Engineer: The surface this nanobody covers is a mostly helical face of a Chryseobacterium tetratricopeptide repeat protein, plus loop residues near its N-terminus.

The target sequence: MKLKNGFGLSKNLKFLRQQMLKNDFKDANKIFNKISKDDKNFSLTEDEVNSWGYQLIEQGKKNEAMEIFKLNTLLFPKSSNVYDSYGEILETLGNRKEAIINYRKSLELNPDNTNAANYLKDKK

The starting binder: QVQLVETGGGLVQPGGSLRLSCTASGFTSRKLAENWVRQAPGKGLEWLSRIKSADGDTKYADSVKGRFTISRDNAKNTLYLQMNSLQPDDTAVYFCARGYSYHGIDIGGLFSWGQGTQVTVSS

Co-folded model of the target and the binder:
Amino acid sequence: MKLKNGFGLSKNLKFLRQQMLKNDFKDANKIFNKISKDDKNFSLTEDEVNSWGYQLIEQGKKNEAMEIFKLNTLLFPKSSNVYDSYGEILETLGNRKEAIINYRKSLELNPDNTNAANYLKDKK
Amino acid sequence: QVQLVETGGGLVQPGGSLRLSCTASGFTSRKLAENWVRQAPGKGLEWLSRIKSADGDTKYADSVKGRFTISRDNAKNTLYLQMNSLQPDDTAVYFCARGYSYHGIDIGGLFSWGQGTQVTVSS
């Protein structure tokens, strides 16, 4: 059966991935907006985008993952989880100020997010 | 850069037991889950079990419930699959794999795989 990188990607995510690669993962929001304007049925799930971000990290592409997690906060701005993942990569890359902001947003959207609460305990 | 390596496969008689191990190097995150998947000769992939990194929550496929146990030793950074009451139809290559599991189990979303270890159950 299928044991390959990129296994299970939706058609829409594959298309976005291609466009992002052509632009070195720059301006993700503008790329998504252009695609969405040209195709009103173009949609992504939070889950598939977040999974792609973690796949990028495991490939050693942390800056690219950061761009994908940032995009996911724009696609699903009411999801606590997208801000948690964006905070995680920001901390991993050493951007602590922005990590704190995003973990606070995550906790605001879901007060039961123990991961965000624990991260913030020692931060001020 | 993540590498997953399975060990512990081999030949065992029906009714026997084996314990598979999977060691991982590199990045880890609470958002990931570790999984066991097998592929019997001439068959597709069959998801078996997963354990979430965040809380240790486990799930099993019905075909292995009660016989297989997934676990993790955090000190050794090692994932295990204890397999009891093995039967010939458990013969397969067994893979460990990692994926994003925050919103559930999806074998198609597993993006890091080991090379597999052969388990053969035969008289």

Analyst: Every structure and outcome here is computed, not measured. Numbering runs sequentially along each chain, without an antibody scheme. Each round edits the binder and is compared with the parent sequence, the best design so far.

Engineer: In CDR3, Tyr100 lies against target Asp47, Asn50, Ser51 and Tyr54, hydrogen-bonding to Asn50 and Asn81. What does Y100T do?

Analyst: Predicted affinity falls sharply, and no reliable pose emerges. Threonine keeps a hydroxyl but probably lacks the reach to span this patch.

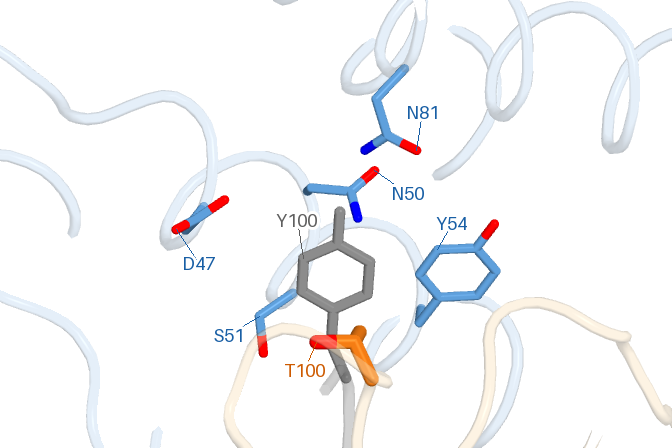
Y100T, old side chain gray and new orange, with target Asp47, Asn50, Tyr54 and Asn81 in blue. The close-ups each come from a single predicted structure, whose polar contacts are dashed; the text counts only contacts that most of the models share.

Engineer: And Y100H, offering that patch a different ring?

Analyst: It ranks far worse, with no dependable placement. The site seems to need tyrosine's larger ring and distal hydroxyl.

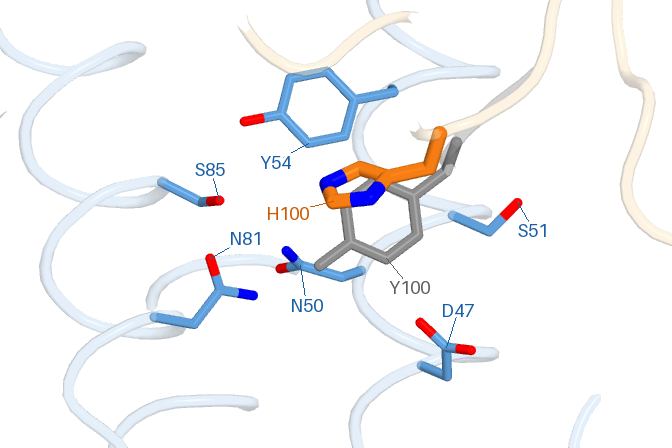
Y100H laid onto the parent's pose, near target Asn50, Tyr54 and Asn81.

Engineer: In CDR1, Lys31 touches target Tyr54, hydrogen-bonds to Asn81 and Ser85, and forms a salt bridge with Asp84. What about K31Y?

Analyst: Predicted affinity decreases greatly, leaving the pose uncertain. A bulky neutral ring presumably cannot replace a positive charge among those polar groups.

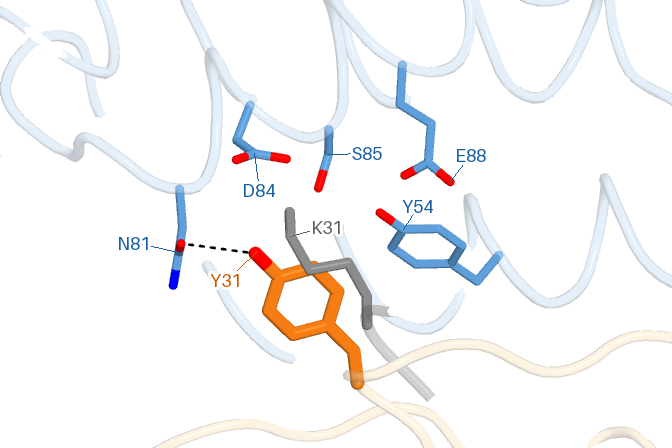
K31Y beside target Tyr54, Asn81, Asp84 and Ser85.

Engineer: Suppose K31S comes with R98T, where CDR3's Arg98 forms a salt bridge with target Glu58?

Analyst: The pair ranks far worse and cannot be placed confidently. Losing both salt bridges is a plausible cause, though their shares are inseparable.

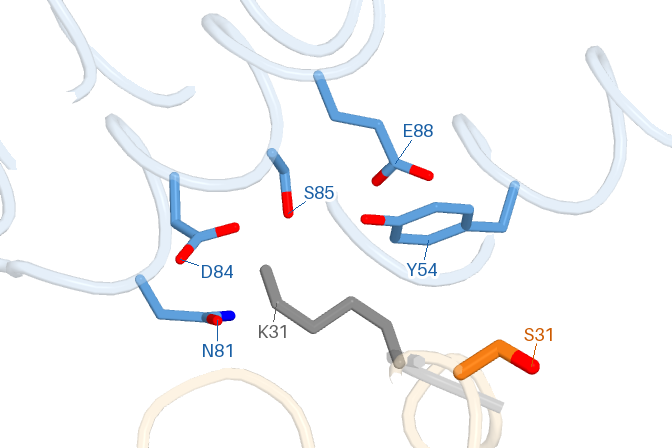
K31S beside target Asn81, Asp84 and Ser85.

Engineer: Binder Gly109 grazes target Phe7 and Ser51, while binder Phe111 rests on target Tyr54, Gln55 and Glu58. How do G109A and F111Q fare together?

Analyst: Predicted affinity falls. The pose shifts: Ala109 meets target Asp47, Glu48 and Ser51, and Gln111 reaches target Arg17, Ser51, Trp52 and Gln55. Hydrogen bonds from binder Val2 and Ser29 to target Glu58 and Glu88 disappear, which may outweigh the gains.

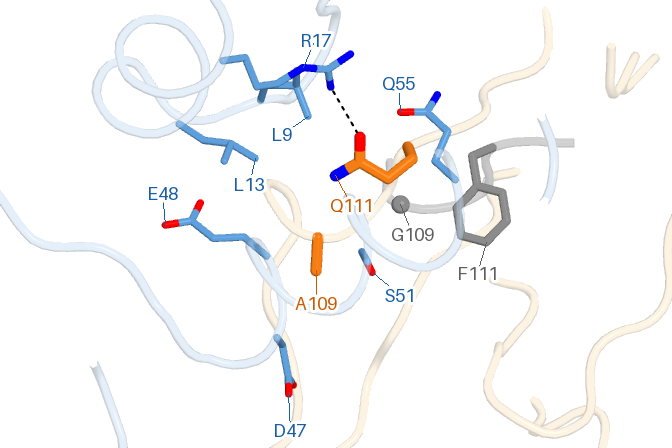
G109A and F111Q with target Arg17, Asp47, Glu48, Ser51 and Gln55.

Engineer: In CDR3, Tyr102 touches target Asn81, and Ile105 has no steady partner. What happens with Y102G plus I105F?

Analyst: This ranks better and becomes the parent sequence. Gly102 only brushes target Asp47, Phe105 finds no lasting contact, and binder Phe27 gains target Tyr54. Glycine might let the loop settle, but neither edit is isolated.

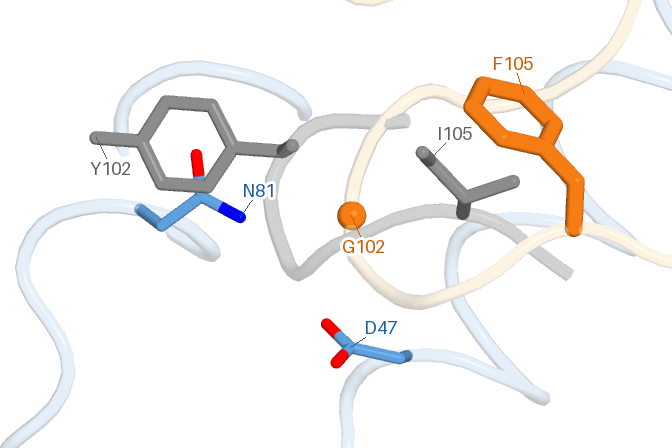
Y102G and I105F with target Asp47 and Asn81.

Engineer: What about G102D, beside target Asp47, with F111Y, at the ring lying on target Tyr54, Gln55 and Glu58?

Analyst: Predicted affinity falls steeply. The contacts are unchanged and don't explain it. Repulsion between aspartates or an awkwardly buried hydroxyl could contribute.

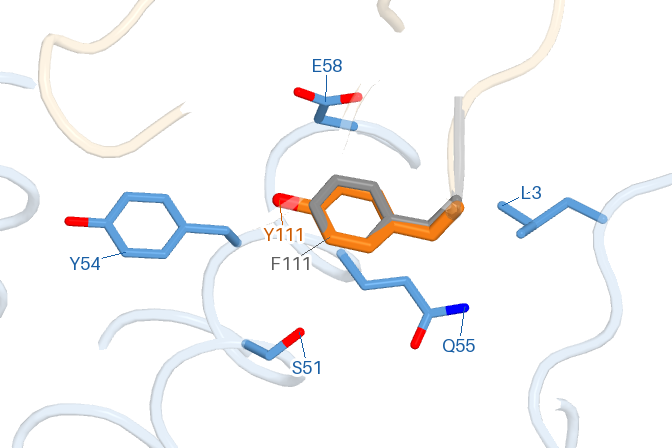
F111Y against target Tyr54, Gln55 and Glu58.

Engineer: And R98G alone, at the arginine paired with target Glu58?

Analyst: It ranks far worse, without a trustworthy pose. The salt bridge probably matters, although glycine may also loosen the loop's base.

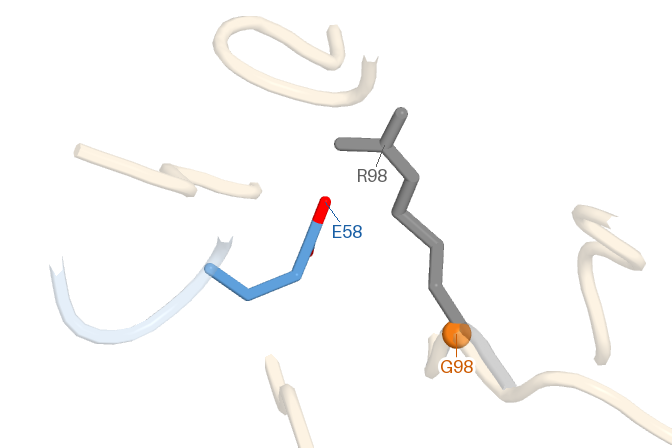
R98G laid onto the parent's pose, near target Glu58.

Engineer: Binder Arg30 leans on target Asn115. What if R30Q accompanies Y100N, at the tyrosine bonded to target Asn50 and Asn81?

Analyst: A large decrease in predicted affinity follows, and placement is unresolved. Judging from earlier rounds, losing Tyr100 could be enough.

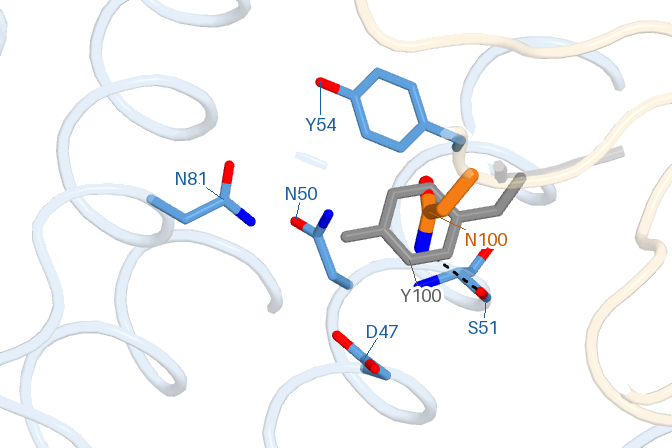
Y100N among target Asp47, Asn50, Tyr54 and Asn81.

Engineer: How does R30S do alone, at that contact with target Asn115?

Analyst: It ranks about the same, so the parent sequence stays. Ser30 merely skims target Glu88 and Asn115, suggesting the arginine adds little here.

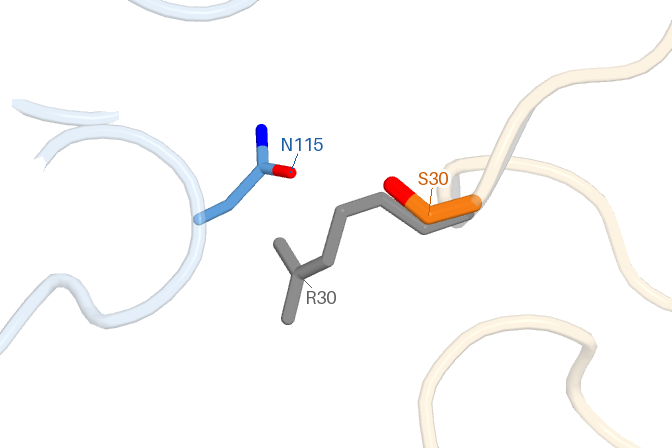
R30S near target Asn115.

Engineer: Binder His103 now only grazes target Asp47. What does H103L do?

Analyst: Predicted affinity rises, and the edit is carried forward. Leu103 settles against target Asp47 and Ser51, probably fitting the helix surface more snugly.

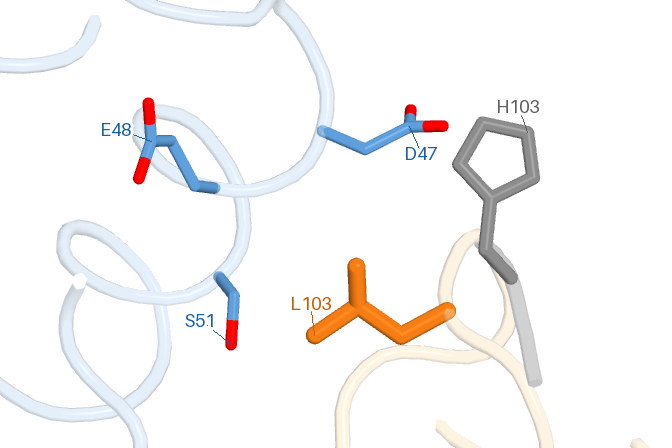
H103L beside target Asp47, Glu48 and Ser51.

Engineer: Take R98H, at the bridge to target Glu58, with L110F, where leucine lightly touches target Leu3.

Analyst: That ranks far worse, with no reliable pose. Histidine is short and mostly neutral, so the lost bridge is a likely cause, though Phe110 may contribute.

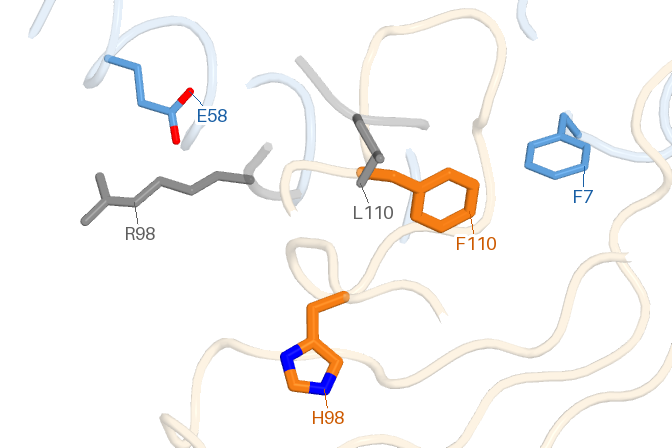
R98H and L110F with target Phe7 and Glu58.

Engineer: What about G102H, next to target Asp47, plus F111R, at the ring covering target Tyr54, Gln55 and Glu58?

Analyst: Predicted affinity decreases sharply, and the pose is uncertain. Flexible, charged arginine may substitute poorly for a flat nonpolar ring, but either edit could be responsible.

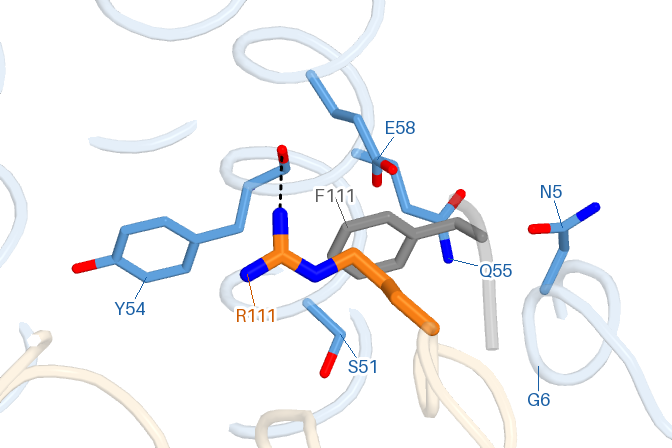
F111R near target Tyr54, Gln55 and Glu58.

Engineer: Binder Arg30 currently hydrogen-bonds to target Asn115, and binder Gly108 skims target Leu3, Phe7 and Gly8. What of R30S with G108D?

Analyst: Predicted affinity is essentially unchanged, and neither is kept. Asp108 makes backbone hydrogen bonds with target Phe7 and Gly8, while Ser30 hardly reaches target Asn115. Binder framework residues Phe95 and Trp113 lose target Met1 and Leu3, so gains and losses may cancel.

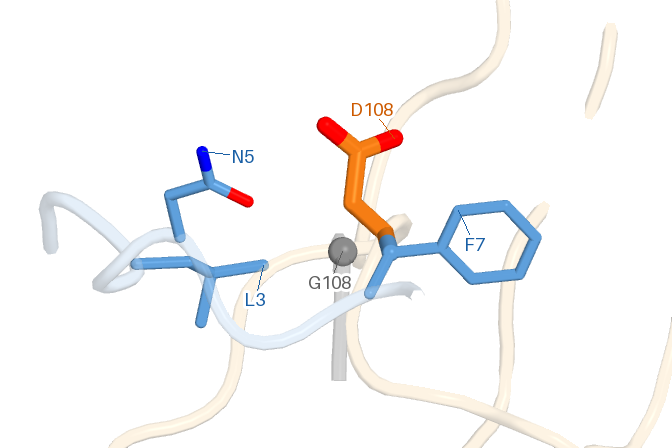
G108D near target Leu3, Asn5 and Phe7.

Engineer: And R98Y, replacing the arginine opposite target Glu58?

Analyst: It ranks worse. Tyr98 has no steady partner, and binder Val2 and Ser112 lose their hydrogen bonds to that glutamate, though Ser112 still touches it. Arginine's charge seems to organize this corner.

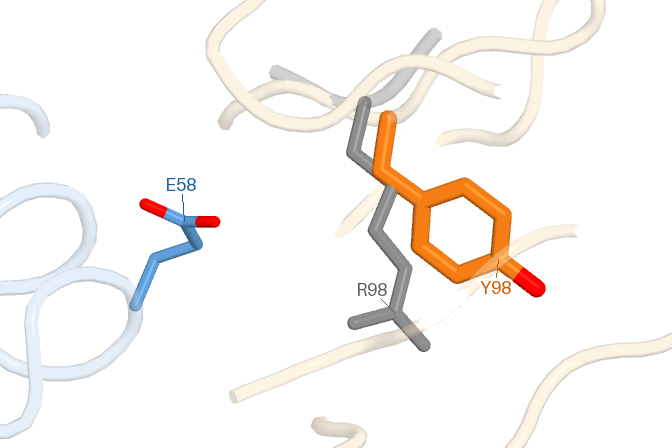
R98Y near target Glu58.

Engineer: Binder Phe105 lacks a lasting contact, and Gly108 brushes target Leu3, Phe7 and Gly8. How do F105I and G108N fare?

Analyst: Predicted affinity increases, giving a new parent sequence. The restored Ile105 has no steady contact either, and Asn108 only grazes target Phe7 and Gly8, so the contacts leave this gain unexplained.

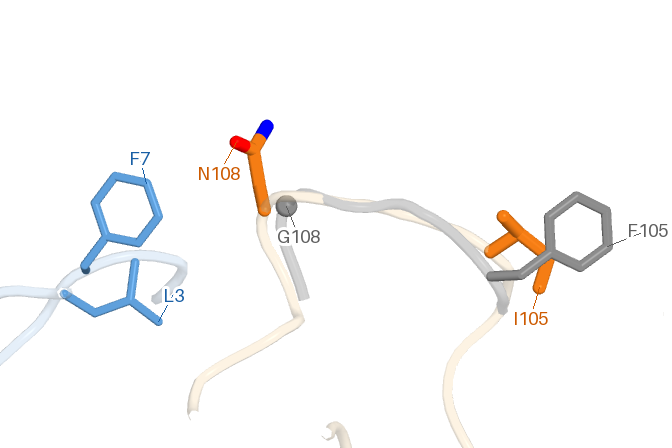
F105I and G108N with target Leu3 and Phe7.

Engineer: In CDR1, Phe27 rests on target Tyr54 and Ile57, while binder Ser29 hydrogen-bonds to target Glu88. What about F27L with S29H?

Analyst: The pair ranks better and is kept. Leu27 only brushes target Glu58, but His29 retains the hydrogen bond and lies against target Tyr54 and Glu88. Binder Arg30 gains salt bridges to target Asp84 and Glu88 and a hydrogen bond to Asn115. The loop plausibly engages this acidic patch more fully, though neither edit earns sole credit.

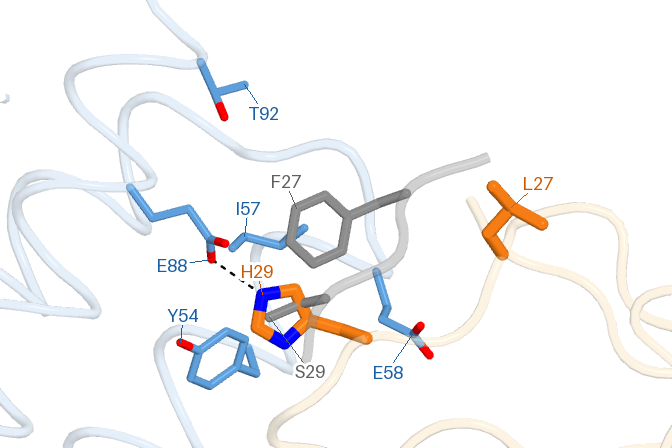
F27L and S29H with target Tyr54, Ile57, Glu58 and Glu88.

Engineer: Which design is best overall?

Analyst: That one, carrying F27L, S29H, Y102G, H103L and G108N. It ranks far better than the start, with a confidently predicted interface.

Its sequence: QVQLVETGGGLVQPGGSLRLSCTASGLTHRKLAENWVRQAPGKGLEWLSRIKSADGDTKYADSVKGRFTISRDNAKNTLYLQMNSLQPDDTAVYFCARGYSGLGIDINGLFSWGQGTQVTVSS

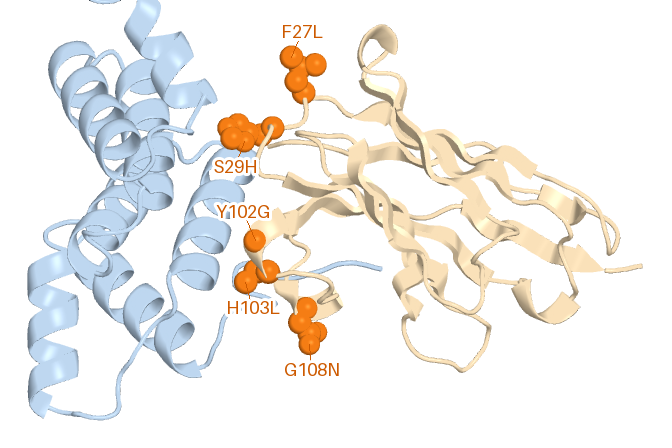
The final complex, target pale blue and binder pale orange, with side chains that differ from the start as orange spheres.

Engineer: What does this target want from a binder?

Analyst: The predictions favor long positive side chains facing its acids: binder Lys31 at target Asp84, and binder Arg98 at target Glu58. They also favor the binder's Tyr100 and Phe111 rings around target Tyr54, although Phe111 is only ever edited alongside another position.

Around that core, they favor leucine at binder position 103 against target Asp47 and Ser51, and His29 paired with Leu27 in CDR1. Binder Gly102 and Asn108 each arrive in a favorable pair of edits, so their individual value is less certain. Binder position 30 tolerates serine, at least before its salt bridges form. What to avoid is removing the charge at binder position 31 or 98, shrinking Tyr100, or trading the established contacts for new ones in a shifted pose.